# Side-chain substitutions in a nanobody designed against a UPF0102 protein

Our target is the UPF0102 protein SAMN05421820_110175.

Here is its sequence: MALHNELGKRGEGIAREYLEDAGYRILNVNWKYARAEVDVIAEQGGKLIFVEVKTRTSIDYGHPEDFVDRKKEKQLEFASAAYIEMKNHQGEVRFDIIAIVFENKDLYKINHIEDAFWPS

And here is the starting nanobody, numbered sequentially and not by an antibody scheme: EVQLVESGGGLVQPGGSLTLSCAASGFTFSDYLMAWYRQAPGKKRELVAGVNRHGYTEYMDSVKGRFTISRDNAKNSVYLQMNSLRAEDTAVYYCAALLPVGGKRLKLYWGQGTLVTVSS

The predicted pose of the binder on its target:
Amino acid sequence: MALHNELGKRGEGIAREYLEDAGYRILNVNWKYARAEVDVIAEQGGKLIFVEVKTRTSIDYGHPEDFVDRKKEKQLEFASAAYIEMKNHQGEVRFDIIAIVFENKDLYKINHIEDAFWPS
Amino acid sequence: EVQLVESGGGLVQPGGSLTLSCAASGFTFSDYLMAWYRQAPGKKRELVAGVNRHGYTEYMDSVKGRFTISRDNAKNSVYLQMNSLRAEDTAVYYCAALLPVGGKRLKLYWGQGTLVTVSS
């Protein structure tokens, strides 16, 4: 397995644990609709949160806006629309990015960007 | 008040074509995901196609290549061109929008639906 694939899998695990520790309930992981995939779908306080997990090393860490991907944004929008109806969700939805920035294999930082795809 | 008004449904033979229209009002149309859903008898409502604010489109697998979603931001309208229609496309088709509720949290809003029947 390539090193980047290993970090990606670790990053997804780290993100799920972070969310659970922060009081989110994990509903699905790696959920797919058509060609879209959502890394984590979570619930908190009646809201659905669709999460994209990004893994990076400290060398390629950038500004928070570097995590916004218009192609991925459309995929999350479509997947969320499908998921909302499938679960008959009546509340609000949110789109987040969780960036896991590895300093080395054992050391990382978590950057949780809420409402990542909407204009502030 | 958000309004989504579908039109263009009807009876069509297999292999035929039909264009659905949805006129939208009560929100800044160009800013949000517009979508078509359908609900066949005895089935759950499912996302058929979407077009986001940037013009990117996505389709459920079974309609890709046959259906085309488009938007006209000047007319506040979204369309679904349906070609090569099949019996399994028979459903009530709903226009939908993913719109804000109290700021940046989003929720699905629905039209009344328009019936498409594909039958010989």

Every structure and every effect on binding that follows is a computed prediction, not a measurement.

## 1. Leu98Trp

We begin in CDR3 with Leu98Trp, and predicted affinity falls sharply relative to the starting design, our first baseline. The leucine only grazes the target's Ser80 and Ile84. With tryptophan, the nanobody cannot be placed reliably on the target, so we have no new contacts to read. Perhaps the large indole ring does not fit. We keep the leucine.

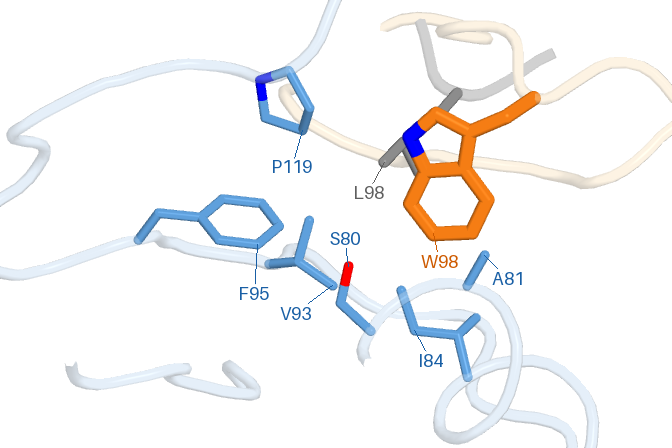
Leu98Trp, with the old side chain in gray, the new one in orange and target residues, including Ser80, Ile84 and Phe95, in blue. In every panel, a dashed line is a polar contact in that particular model; some don't hold up in repeat predictions, and the text doesn't count them.

## 2. Tyr56Asp

Relative to the baseline, Tyr56Asp in CDR2 strengthens the predicted association. The tyrosine rests against the target's Lys74. Aspartate keeps that contact and adds a salt bridge to the target's Arg70, one helical turn away. A carboxylate plausibly suits these two positive side chains better than an aromatic ring does. This mutant becomes our baseline.

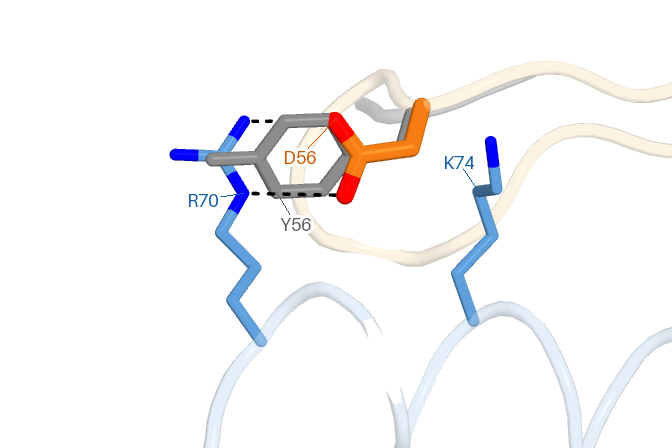
Tyr56Asp beside the target's Arg70 and Lys74.

## 3. Arg105Gly

Next comes Arg105Gly in CDR3, and its computed effect is favorable for binding. The arginine lies against the target's Glu92, whereas glycine just brushes Val93 and Asp115.

So why might losing a side chain help? Look at the neighbors. The binder's Val101 now meets the target's Glu92, and the binder's Leu106 regains a backbone-to-backbone hydrogen bond with the target's Val93, although binder residues Glu58 and Lys104 give up contacts. Glycine may let the loop settle more comfortably. We carry it forward.

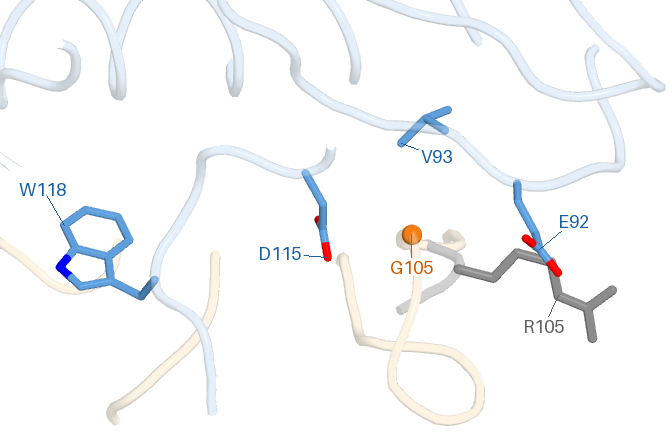
Arg105Gly with the target's Glu92, Val93, Asp115 and Trp118.

## 4. Gly50Asn

For the Gly50Asn mutant in CDR2, predicted affinity stays about level with the baseline. Glycine hardly reaches the target's Phe78, while asparagine sits against the ring. The binder's Leu47 also gains contact with that ring, but its Leu33 loses contact. It looks like an even trade, and we stay with glycine.

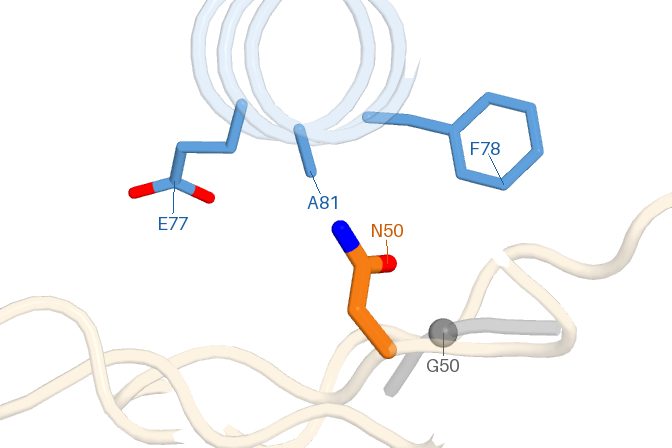
Gly50Asn near the target's Glu77, Phe78 and Ala81.

## 5. Leu98Ile

Against the baseline, Leu98Ile greatly weakens the modelled association. Here the CDR3 leucine lightly touches the target's Ser80, Ile84, Val93 and Phe95, while isoleucine leans on Ala81 instead. Notice that these side chains are isomers, both hydrophobic. That points to shape, since isoleucine branches closer to the backbone. Leucine stays.

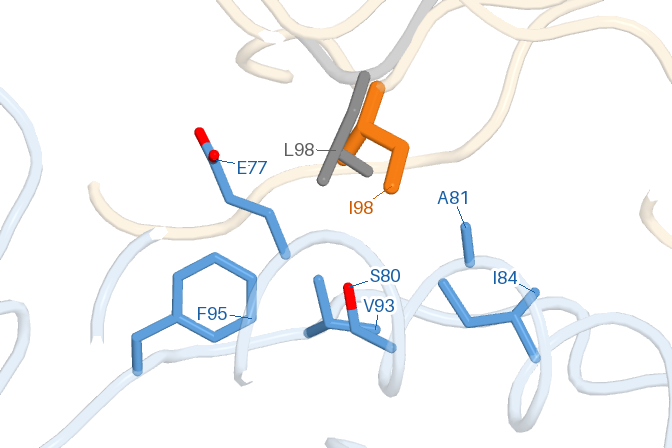
Leu98Ile among the target's Ser80, Ala81, Ile84, Val93 and Phe95.

## 6. Leu106Arg

Now take Leu106Arg, also in CDR3: the predicted effect on binding is favorable. The leucine contacts the target's Phe95 and pairs its backbone with that of Val93. Arginine preserves both interactions, reaches the target's Trp118, and hydrogen-bonds to the target backbone at Ala116 and Phe117. Nearby, the binder's Pro100 gains contact with that same tryptophan, and its Gly105 forms a backbone hydrogen bond to the target's Asp115.

A reasonable reading is that arginine's long stem does the leucine's hydrophobic job while its tip supplies hydrogen bond donors. This is our new baseline.

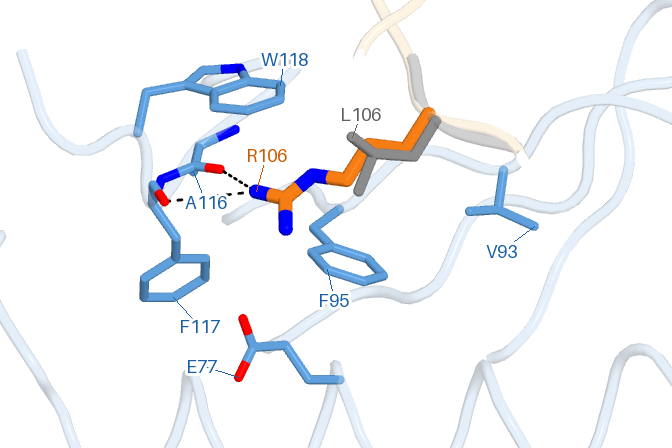
Leu106Arg with the target's Val93, Phe95, Ala116, Phe117 and Trp118.

## 7. Leu98Trp

For Leu98Trp, made this time on the updated baseline, predicted affinity falls steeply. The leucine now rests on the target's Phe95, and tryptophan again leaves us without a trustworthy arrangement of the complex. The intervening substitutions apparently have not made room for it, so we keep leucine.

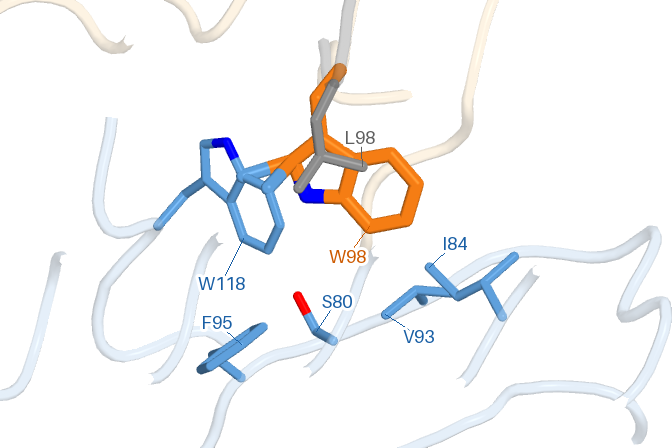
Leu98Trp with the target's Ser80, Ile84, Val93, Phe95 and Trp118.

## 8. Leu99Tyr

One step along CDR3, Leu99Tyr weakens the computed association relative to the baseline. Neither side chain holds a consistent contact with the target. Elsewhere, hydrogen bonds from the binder's Gly105 and Arg106 to the target's Asp115 and Ala116 disappear, while the binder's Glu58 gains a salt bridge to the target's Lys74. The cost may be indirect, through loop shape. We retain leucine.

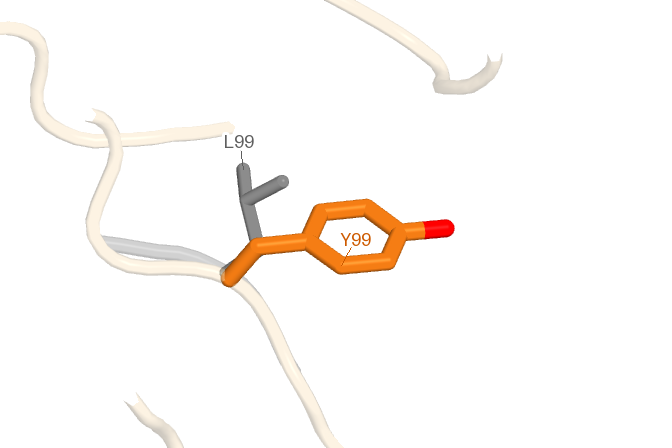
Leu99Tyr, with no target residue near enough to be drawn.

## 9. Arg53Tyr

Back in CDR2 we have Arg53Tyr, and its predicted effect on binding is strongly unfavorable. The arginine forms a salt bridge with the target's Glu73 and lies against Pro119. Tyrosine keeps the proline contact but has no positive charge to offer the glutamate, which probably accounts for the loss. Arginine stays.

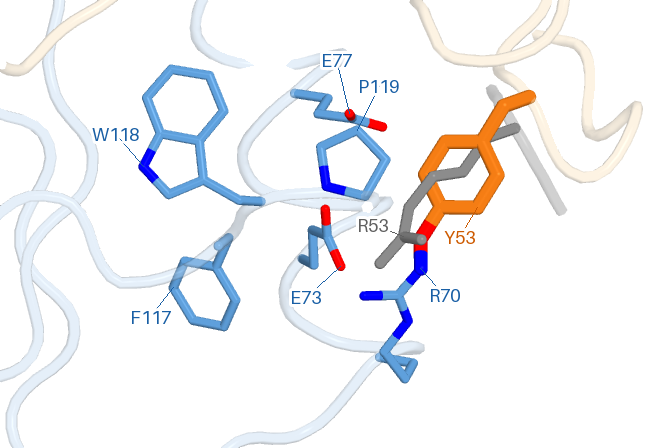
Arg53Tyr near the target's Arg70, Glu73, Glu77 and Pro119.

## 10. Gly50Val

For the Gly50Val mutant, computed affinity remains roughly at the baseline. Like asparagine, valine turns a glancing contact with the target's Phe78 into real packing, and the binder's Leu47 replaces its Leu33 against that ring. We keep glycine.

Notice that this mutant, while gaining some other contacts, loses the same CDR3 hydrogen bonds as Leu99Tyr. Those bonds alone are therefore a doubtful explanation for the earlier result.

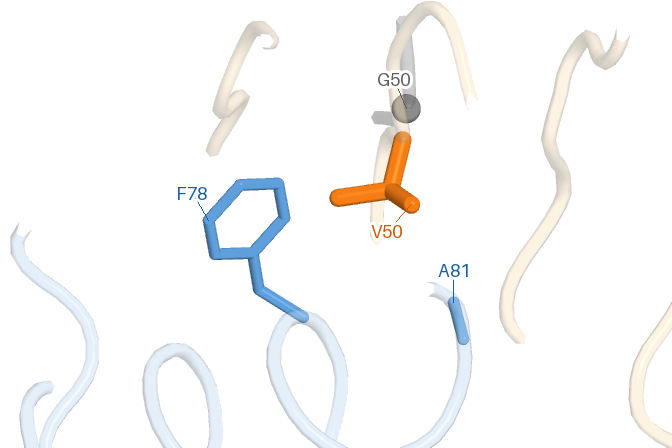
Gly50Val beside the target's Phe78 and Ala81.

## 11. Arg53Phe

Relative to the baseline, Arg53Phe greatly weakens the predicted association. As with tyrosine, the ring still meets the target's Pro119, but the salt bridge to Glu73 is gone. The binder's Lys44 and Gly105 lose hydrogen bonds too. With or without a hydroxyl, an aromatic ring seems a poor replacement for the charge, and we keep arginine.

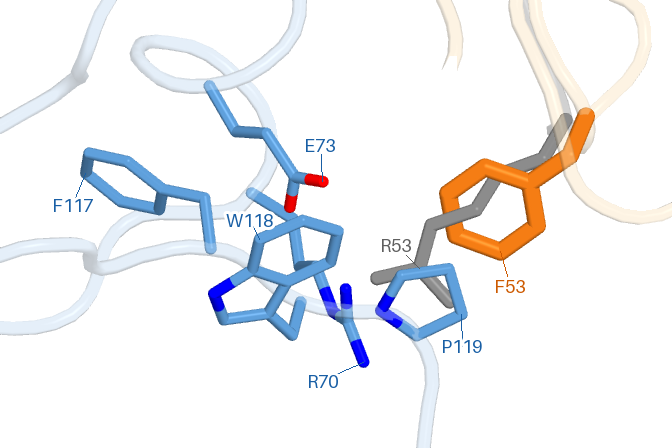
Arg53Phe with the target's Glu73, Phe117, Trp118 and Pro119.

## 12. Leu98Val

We turn to Leu98Val, whose modelled effect on binding is strongly unfavorable. Valine gives up leucine's contact with the target's Phe95 and only skims Trp118. Farther away, the binder's Asp31 and Arg53 come off the target's Pro119, while its Thr57 and Glu58 pick up the target's Lys74.

A larger side chain, an isomer and a smaller one have now all fared badly here, suggesting a close fit to leucine's shape. Leucine stays.

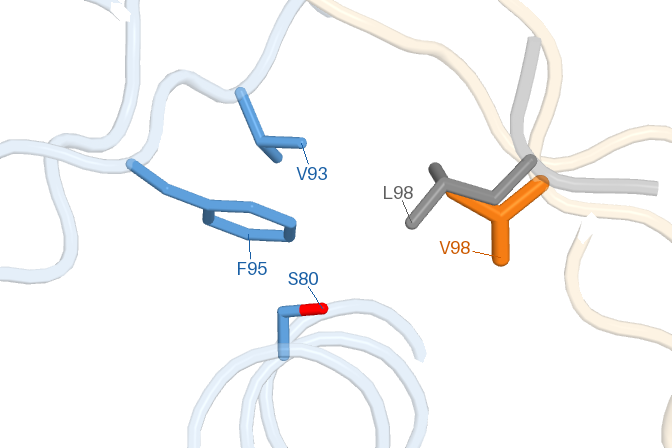
Leu98Val near the target's Ser80, Val93 and Phe95.

## 13. Gly105Phe

For the Gly105Phe mutant, predicted affinity drops far below the baseline. Phenylalanine adds packing against the target's Glu92 and Val93, but glycine's backbone hydrogen bond to Asp115 is lost, along with contacts made by the binder's Tyr32, Lys44 and Arg106. The ring may be pushing the loop out of place, so we keep glycine.

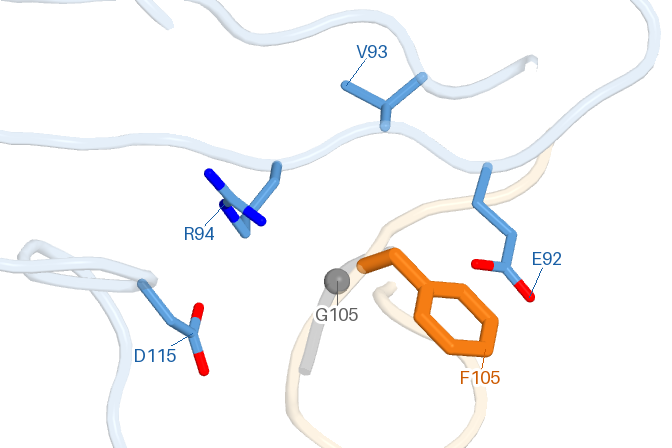
Gly105Phe with the target's Glu92, Val93, Arg94 and Asp115.

## 14. Pro100Tyr

Compared with the baseline, Pro100Tyr in CDR3 severely weakens the computed association. Both residues lie against the target's Trp118, so we have to look around them. The binder's Tyr32 loses that tryptophan, its Leu98 loses the target's Phe95, and its Gly105 loses the bond to the target's Asp115. Proline restricts the backbone and may be organizing the loop for these contacts. We leave it in place.

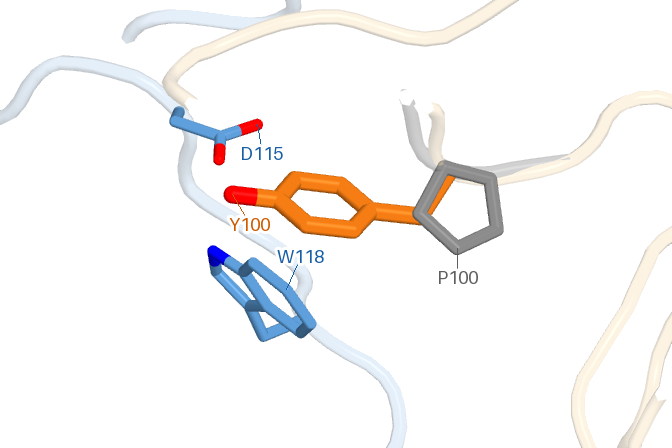
Pro100Tyr beside the target's Asp115 and Trp118.

## 15. Gly105Val

Now consider Gly105Val: the predicted effect is unfavorable for binding. Valine contacts the target's Lys47 and Glu92, but again the backbone hydrogen bond to Asp115 goes, and the binder's Tyr32 and Arg106 shed contacts. Arginine, phenylalanine and valine each do worse than glycine, which suggests that this spot needs either very little bulk or glycine's backbone freedom. Glycine stays.

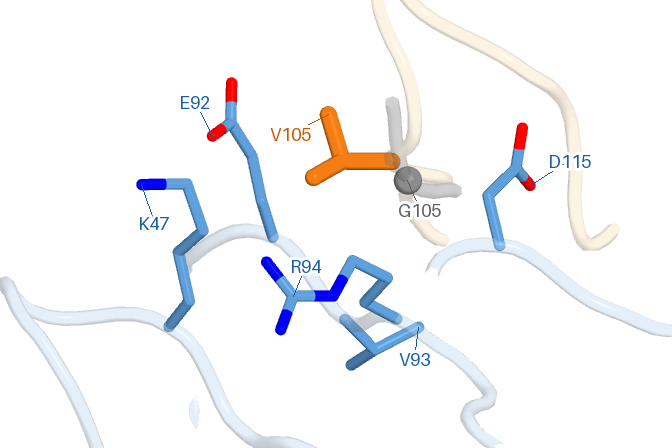
Gly105Val among the target's Lys47, Glu92, Val93 and Asp115.

## 16. Arg53Met

For the Arg53Met mutant, expected affinity falls relative to the baseline. Methionine preserves the contact with the target's Pro119 and loses the salt bridge to Glu73. The penalty is milder than with the aromatic rings, perhaps because a flexible chain is closer to arginine in shape. All three replacements lack the charge, and we keep arginine.

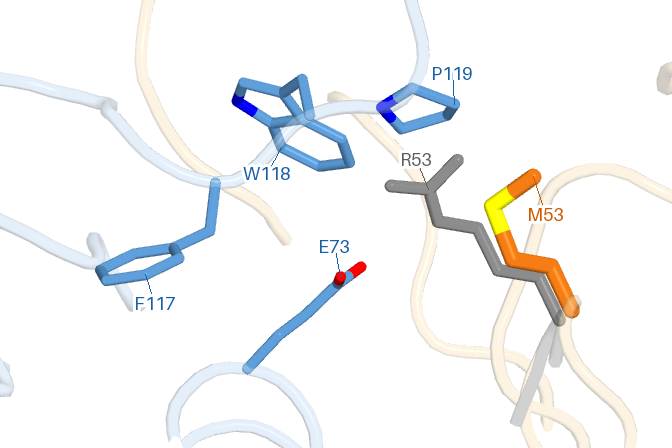
Arg53Met with the target's Glu73, Phe117, Trp118 and Pro119.

## What this target wants from a binder

Our best design carries Tyr56Asp, Arg105Gly and Leu106Arg. Its interface is modelled with confidence, and its predicted binding is far better than that of the starting nanobody.

Here is its sequence: EVQLVESGGGLVQPGGSLTLSCAASGFTFSDYLMAWYRQAPGKKRELVAGVNRHGDTEYMDSVKGRFTISRDNAKNSVYLQMNSLRAEDTAVYYCAALLPVGGKGRKLYWGQGTLVTVSS

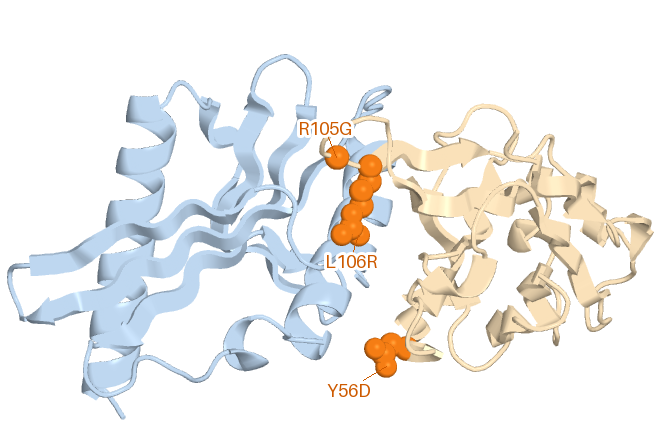
The whole final complex, with the target in pale blue, the binder in pale orange and the substituted side chains as orange spheres.

So what should we take away? In CDR2, the predictions favor complementary charges: an aspartate at binder position 56 for the target's Arg70, and an arginine at 53 for its Glu73. They disfavor aromatic residues or methionine at 53, and show no clear benefit from asparagine or valine at 50.

In CDR3, they favor leucine at 98 against the target's Phe95, proline at 100 against its Trp118, and glycine at 105. At 106 they prefer arginine, which both contacts those aromatic rings and hydrogen-bonds to the target backbone. The framework also takes part, with the binder's Tyr37, Arg45, Leu47 and Trp110 along the target helix bearing Ala81 and Glu85, though no substitution tests these positions.

The predictions argue against changing the size or branching at binder position 98, putting tyrosine at 99 or 100, or adding bulk at 105. Against this target, they favor matched charges and a well-seated CDR3 over extra packing alone.